The surface this antibody Fv covers on ThiS, a bacterial sulfur carrier protein, runs across strands, loops and a short helical turn, mixing hydrophobic side chains with arginines and polar groups.

The target sequence: MLVHLNRQPVDCPTASTLQELLNSLGLSDRKGIAVARNDLVVPRPRWPQTPLQENDSITLIQATQGG

The starting binder: VH: EVQLVESGGGLVQPGGSLRLSCAASGFTFSRSYMNWVRQAPGKGLEWVGEILNKRDRYTTHYAESVKGRFTISRDDSKNSLYLQMNSLKTEDTAVYYCARLPHYTVTGGKIHNLDSPWGQGTTVTVSS VL: DIVMTQTPLSLSVTPGQPASISCKSSQSLDADDGLKLLNWVLQKPGQSPQRLIYEASNRDSGVPDRFSGSGSGTDFTLKISRVEAEDVGVYYCMQNGVGATFGQGTKLEIK

Folding the sequences together gives this model.
């Protein structure tokens, strides 16, 4: 399965969820960033239940800090 | 103007079925995640479930209290959200709201909070 | 499932006085990505619910600045600095991390 991480193609042949993708890339513990799938933010608690599909657009972005 | 209008509520016997509809206007329904929330008489709000958009394969999630009995669907060409309720119980008696619950989008590398409209609700009464 | 617990369940407040509502979650609502997955919703008498606060502390459009939200982790607070008659209704905290879960509600009345 091919997805795009910040517009770079990434081959993820066995990853079926956003959590598995981020684990395989060593990004699961990265702090202060948000992850979006197809322009919608996926909060960290949803990563294990967020399925991937061919050509999904995954974006890492600087999270806004609130009070 | 943003509107969500529920319909299809009524009186039904235990074990019966009912289908609710929600007509949406004034926002981009087809890109939105949509939700059903219910409120039993004199009680608080209870989330029923959600349906994601087409890009995210219309994936659904349900509260445990309704899983296996209720099905959420949508028709983006009609800007409509549906709730099919089967095997109804007296504890399913409630006002059912169609809503877009809080969620976030990314535009131009920035996170934006979406507005969170609610409908006026439709009443379901499950009683002998 | 994430359990949301509100205290108190009812308030009776003299107009012009402050009000404070507490919400506790069974799990942290501080996502490591910096988002706070806690919202406040008001249901006025005879009306459908409407959002007041998103991301723990941000007022929705049109919400008066006498409403303020704060907190992190599992402990969150909604404050009304000076209660007005139009503020009556039931206040719910709500998490939007895994599905959605509402607190039991806090009924605010004018005394």
């Amino acid at each position: 399965m091919l997805v795009h991480l910040n517009r770079q193609p990434v081959d993820c042949p066995t990853a079926s969820t956003l959590q598995e993708l981020l684990n395989s890339l060593g990004l699961s513990d990265r702090k202060g960033i948000a992850v979006a799938r197809n322009d919608l933010v996926v909060p960290r608690p949803r990563w294990p239940q967020t399925p991937l599909q061919e050509n999904d657009s995954i974006t890492l972005i600087q999270a806004t800090q609130g009070g | 103007e943003v509107q969500l209008v529920e319909s299809g509520g009524g009186l039904v016997q235990p074990g019966g079925s009912l289908r609710l509809s929600c007509a949406a206007s004034g926002f981009t329904f087809s890109r939105s995640y949509m939700n059903w929330v219910r409120q039993a008489p004199g009680k608080g709000l209870e989330w029923v479930g959600e349906i994601l958009n087409k890009r995210d394969r219309y994936t659904t999630h349900y509260a445990e209290s309704v899983k296996g009995r209720f099905t959420i669907s949508r028709d983006d060409s009609k800007n409509s959200l549906y709730l099919q309720m089967n095997s109804l119980k007296t504890e399913d008696t409630a006002v059912y709201y169609c809503a877009r619950l809080p969620h976030y989008t990314v535009t131009g590398g920035k996170i934006h909070n979406l507005d969170s409209p609610w409908g006026q609700g439709t009443t379901v009464t499950v009683s002998s | 499932d994430i359990v949301m617990t509100q205290t108190p369940l009812s308030l009776s407040v003299t107009p012009g006085q402050p009000a404070s509502i507490s919400c506790k979650s069974s799990q942290s609502l501080d996502a490591d990505d910096g988002l706070k997955l806690l919202n406040w919703v008001l249901q006025k008498p005879g009306q459908s619910p409407q959002r007041l606060i998103y991301e723990a502390s941000n007022r929705d459009s049109g919400v008066p600045d006498r409403f303020s939200g704060s907190g992190s982790g599992t402990d969150f607070t909604l404050k009304i600095s000076r209660v007005e008659a139009e503020d009556v209704g039931v206040y719910y905290c709500m998490q939007n991390g895994v599905g959605a879960t509402f607190g039991q509600g806090t009924k605010l009345e004018i005394k």

Every structure and binding effect here comes from computational prediction, not from a laboratory test. HC and LC mark the binder's heavy and light chains, each numbered sequentially, and residues without that mark belong to ThiS. Each design is compared with its parent, the best design so far.

Which direction does binding move with LC D32G + D33G? Downward, the prediction says. In the parent's CDR-L1, LC D32 forms a salt bridge with R44 and a backbone hydrogen bond with the target's G32, while LC D33 rests against A34. With two glycines, the binder cannot be placed reliably. Lost contacts and a floppier loop are both plausible causes, and neither replacement can be blamed alone.

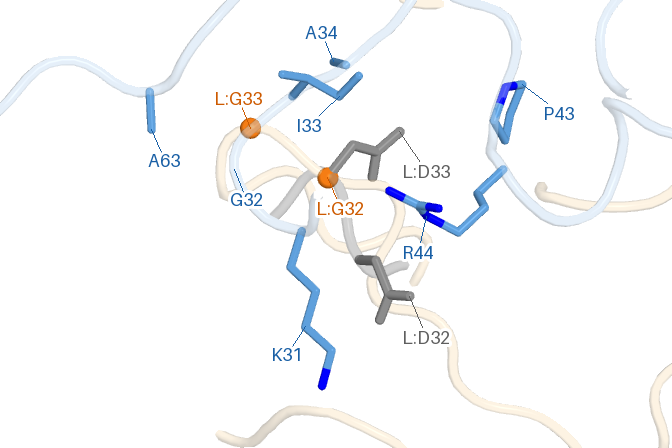
LC D32G + D33G near target G32, A34 and R44, with old side chains in gray, new ones in orange and target residues in blue. The close-ups each come from a single predicted structure, whose polar contacts are dashed; a bond that most other predictions lack is treated as absent in the text.

Say we put HC R55D into the binder: gain, loss, or no real change? A large predicted gain, and this design becomes the parent. The arginine in CDR-H2 touches and hydrogen-bonds to N38. The aspartate keeps a bond to N38, lies against R37, and uses its backbone to bond with R37 and Q53. Elsewhere, HC R31 reaches the N38 backbone and HC Y33 meets R46, though HC D56 loses its bond to N38 and HC R57 stops leaning on Q53. A negative charge probably suits the neighborhood of R37 much better than another positive one.

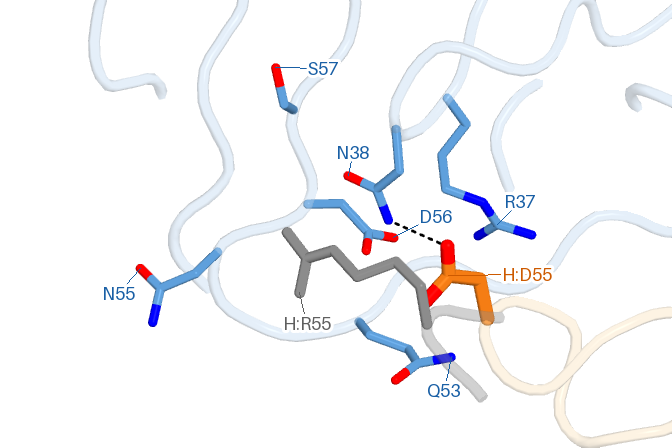
HC R55D with target R37, N38 and Q53.

What happens to binding in the HC G109W design? It is expected to stay put. The glycine in CDR-H3 only grazes I61, whereas tryptophan lies against N6 and T59, and HC I111 picks up A63. The extra contact brings no evident benefit, so the glycine stays.

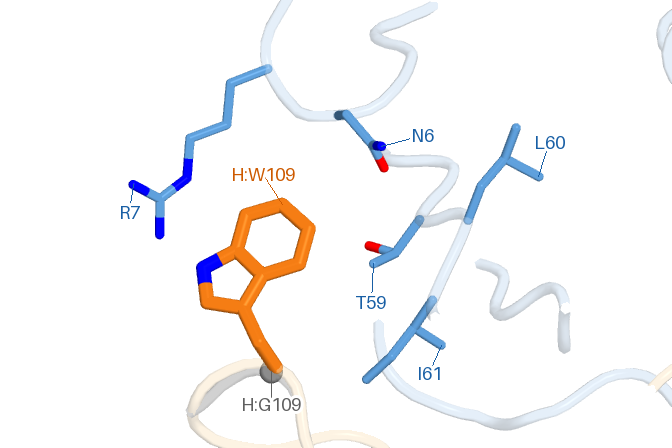
HC G109W with target N6, T59 and I61.

I need a binder at least as good as the parent. Does LC D32W clear that bar? No, it is predicted to fall short. The aspartate contacts K31 and R44 and pairs backbone to backbone with target G32. Tryptophan trades these for I33 and A34, and HC H103 loses a hydrogen bond to the V41 backbone. The bulky ring may reach hydrophobic surface only by disturbing how the loop sits.

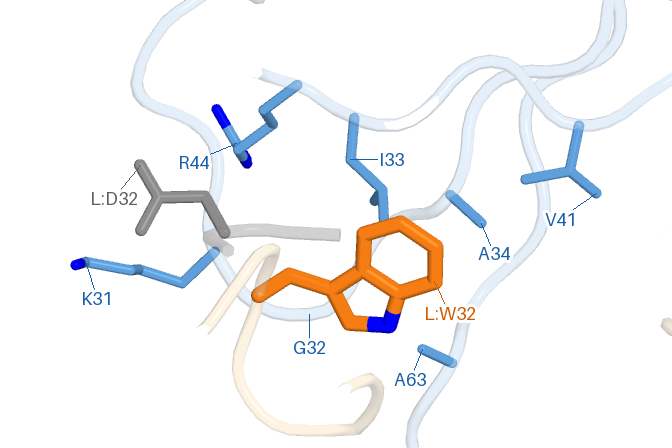
LC D32W with target K31, G32, I33, A34 and R44.

Will HC D55N let the binder engage the target more strongly? No, far less strongly in the model. The aspartate ties together R37, N38 and Q53, but the asparagine design has no trustworthy placement from which to read contacts. Since the two side chains are nearly the same size, the missing charge is the likely cause.

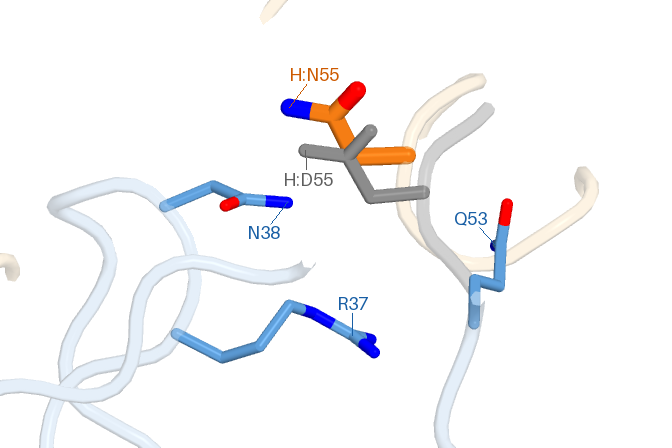
HC D55N, laid onto the parent's pose, with target R37, N38 and Q53.

Does LC G97K affect how the binder holds the target? It doesn't appear to, as predicted binding is about the same. This CDR-L3 glycine bonds to R46 through its backbone, and lysine rests on P45 instead. LC V98 loses P45, LC D32 loses K31, and HC I111 shifts from I61 to A34. The exchanges seem to cancel, and the parent stands.

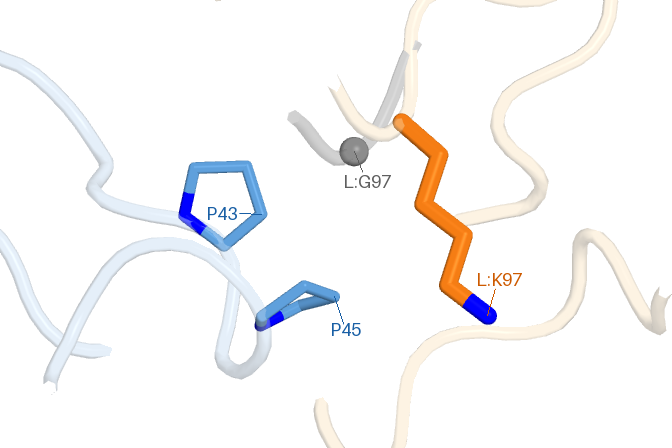
LC G97K with target P43 and P45.

Which way does binding move with LC D33P? Downward, as modelled. The aspartate touches A34 and hydrogen-bonds to the R44 backbone. Proline sits against target G32, A34 and A63 but cannot make that bond, and neighboring LC D32 gains I33 while giving up its backbone bond to target G32 and its contact with R44. The rigid ring may bend the loop away from its polar partners.

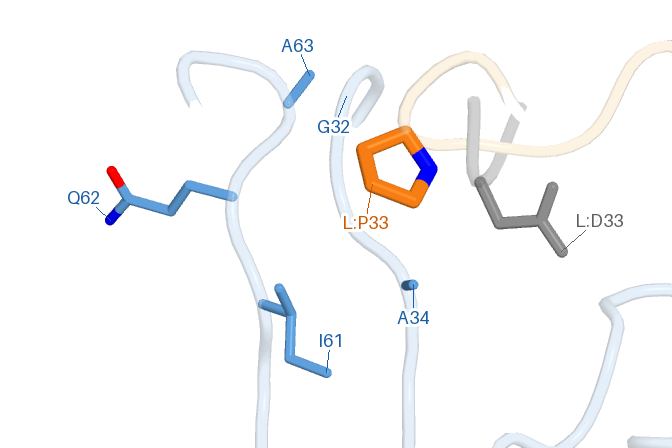
LC D33P, with the old binder laid onto the new pose, near target G32, A34 and A63.

Suppose we build in LC G34V: does binding gain, lose, or hold level? It gains in the prediction, and the replacement is carried forward. Glycine merely brushes A63 and Q65, while valine nestles against target G32, I33, A34 and A63. LC D33 lets go of A34, and HC H103 loses its bond to the V41 backbone. Covering this largely nonpolar patch with a hydrophobic side chain apparently outweighs both losses.

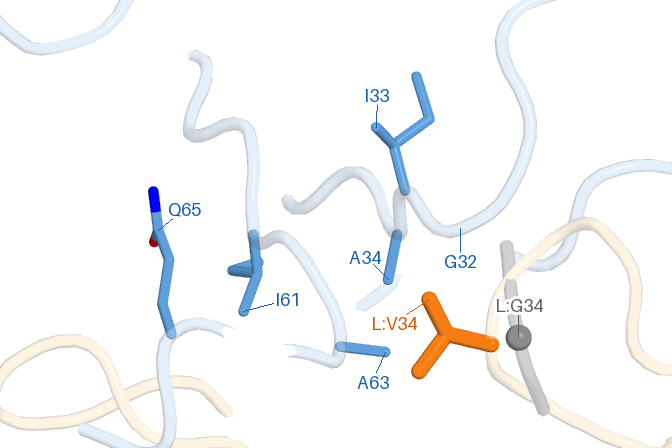
LC G34V with target G32, I33, A34 and A63.

What becomes of binding with HC K110L? It is predicted to stay where it is. Neither lysine nor leucine makes lasting contact with ThiS from this CDR-H3 position, which probably explains why removing the charge matters so little. The lysine remains.

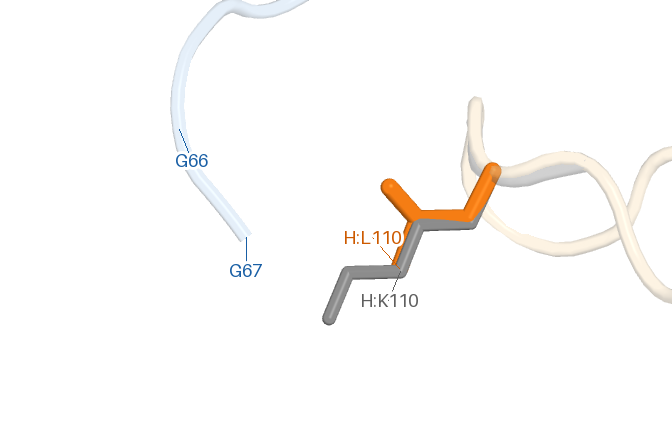
HC K110L with target G66 and G67.

Is LC D33L + V34L at least as good as the parent? Yes, it matches it in computed binding, without displacing it. LC D33 is by now only in glancing contact, and leucine there does no more than skim target G32. LC L34 covers the same patch as valine and extends to I61. The patch seems to accept either aliphatic side chain, although the paired replacements could mask each other's effects.

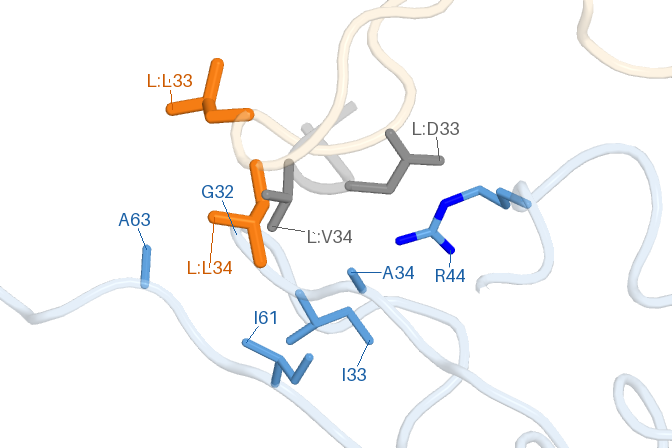
LC D33L + V34L with target G32, I33, A34, I61 and A63.

Will HC E50Y + N53Y give a stronger hold on the target? No, the predicted hold is weaker. HC E50 forms a salt bridge with R46, whereas tyrosine there hardly reaches R46 or Q49. HC Y53 settles against L40, which the asparagine only grazes. The HC K54 backbone also gains a bond to Q53, and LC V98 loses R46. Leaving R46 without its acidic partner is the likeliest cost, though neither replacement is tested alone.

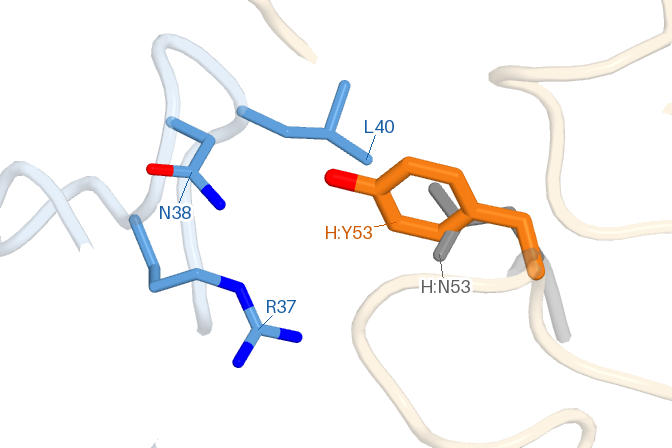
HC N53Y with target R37, N38 and L40.

Does HC D55T make a difference to binding? It seems to: modelled binding weakens sharply. Threonine touches N38 but makes none of the aspartate's hydrogen bonds to R37, N38 and Q53. HC R31 loses the N38 backbone, HC Y33 loses R46, and HC R57 moves from P51 to Q53. New contacts from HC T105 to L40 and LC A31 to K31 do not compensate. A small polar side chain apparently cannot stand in for the acid.

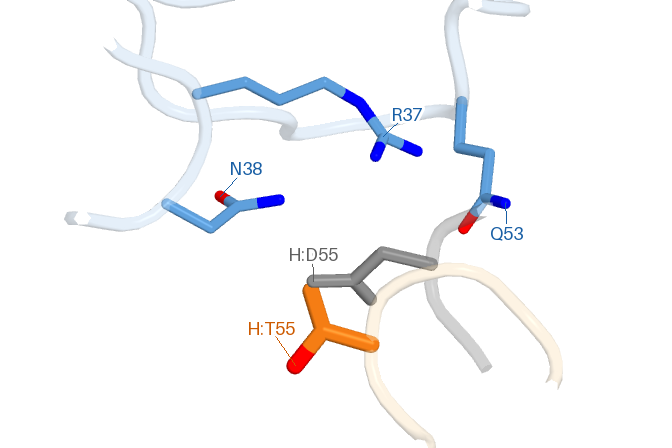
HC D55T with target R37, N38 and Q53.

Which direction does binding take with HC D55N, now that the parent carries LC V34? Steeply downward in the prediction. This time the contacts can be read, and they resemble threonine's: asparagine rests on N38 without the aspartate's hydrogen bonds. HC R31, HC Y33, HC R57 and HC T105 change partners just as they do with threonine, and LC D33 picks up K31. With arginine, threonine and asparagine all far behind, the negative charge looks like what organizes this corner of the interface.

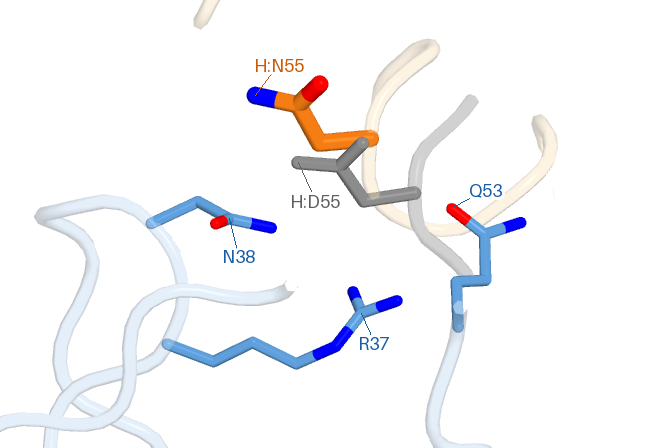
HC D55N with target R37, N38 and Q53.

Say we introduce HC H103Q + LC D32G: gain, loss, or no real change? A predicted gain, making this the new parent. The CDR-H3 histidine lies against L40, while glutamine scarcely meets it, and HC I111 loses V41. LC D32 has only faint contacts in the parent, and glycine there restores the backbone pairing with target G32.

Glycine's flexibility may help the loop settle now that LC V34 anchors it. The earlier double-glycine design lacks that anchor and also loses LC D33. Still, two replacements arrive together here, so neither can take the credit.

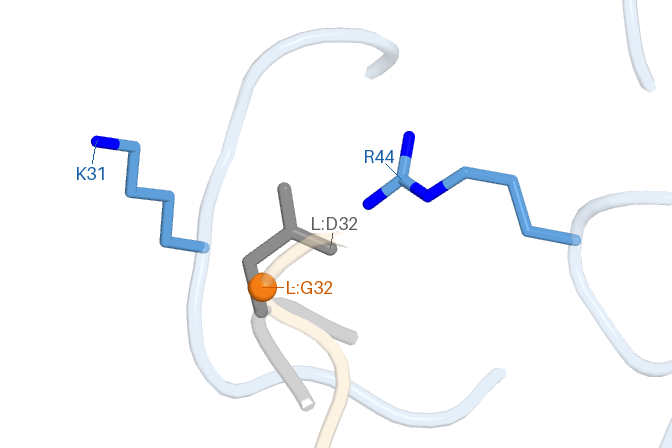
LC D32G with target K31 and R44.

What happens to binding with LC G99H? The model expects little change. Glycine sits at the fringe of R46, and histidine finds no stable partner on ThiS. This CDR-L3 position appears peripheral, and the parent is kept.

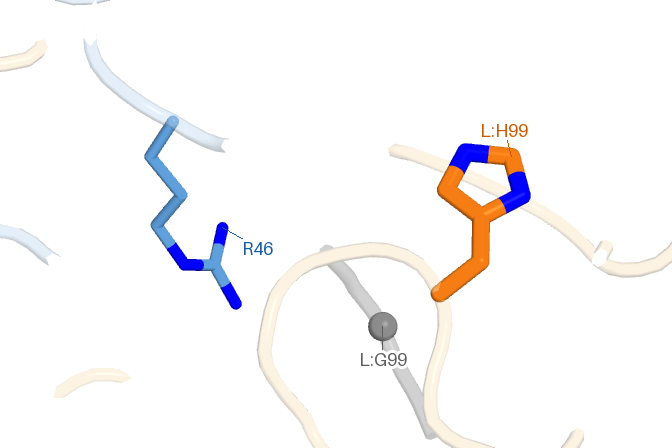
LC G99H with target R46.

If the bar is the parent's binding, does HC G109N + LC V98F clear it? Yes, it is predicted to match it, though neither replacement is carried forward. Asparagine skims I61 just as glycine does. Phenylalanine keeps valine's contacts with P45 and R46 and adds Q49, while HC V106 gains T59. Once more, a wider footprint brings no clear advantage.

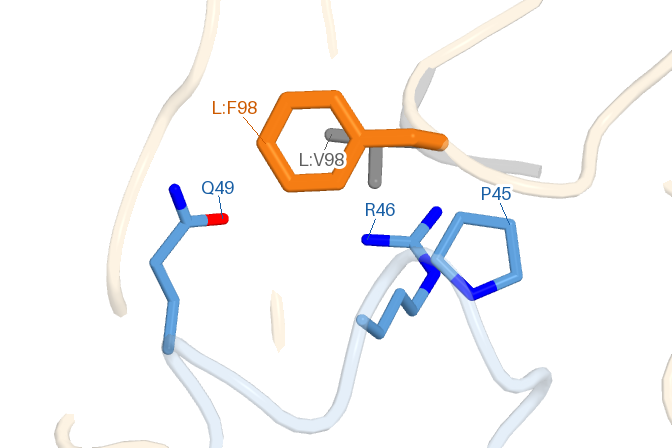
LC V98F with target P45, R46 and Q49.

The best design overall carries HC R55D + H103Q and LC D32G + G34V. It is predicted to bind far better than the start, with a confidently modelled interface.

Its sequence: VH: EVQLVESGGGLVQPGGSLRLSCAASGFTFSRSYMNWVRQAPGKGLEWVGEILNKDDRYTTHYAESVKGRFTISRDDSKNSLYLQMNSLKTEDTAVYYCARLPQYTVTGGKIHNLDSPWGQGTTVTVSS VL: DIVMTQTPLSLSVTPGQPASISCKSSQSLDAGDVLKLLNWVLQKPGQSPQRLIYEASNRDSGVPDRFSGSGSGTDFTLKISRVEAEDVGVYYCMQNGVGATFGQGTKLEIK

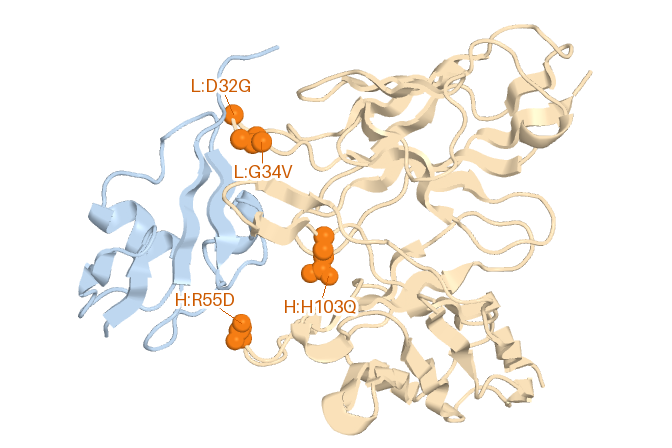
The whole final complex, with ThiS in pale blue, the binder in pale orange and the side chains that differ from the start as orange spheres.

The predictions favor, above all, aspartate at HC 55, bonding to N38 through its side chain and to R37 and Q53 through its backbone. They also favor an aliphatic side chain at LC 34 over the I33, A34 and A63 patch, with valine sufficient and leucine apparently tolerated. With that anchor present, glycine at LC 32 and glutamine at HC 103 are favored as a pair.

Around these positions, the best design meets target arginines with acids: HC D56 with R37, HC E50 with R46, and LC D33 with R44, though the last appears replaceable once LC 34 is hydrophobic. HC Y104 and HC V106 pair their backbones with V41 and D39, while HC Y33, HC I111, LC L37 and LC V98 cover L40, I61, P43 and P45. Most of these supporting roles rest on the modelled structure alone.

The things to avoid are arginine or a neutral stand-in at HC 55, and the tyrosine pair that removes the HC E50 salt bridge. Tryptophan at LC 32, proline at LC 33 and glycines at both are also disfavored, at least while LC 34 is glycine. Larger side chains at HC 109 or LC 97 to 99 are tolerated but bring no predicted gain in binding.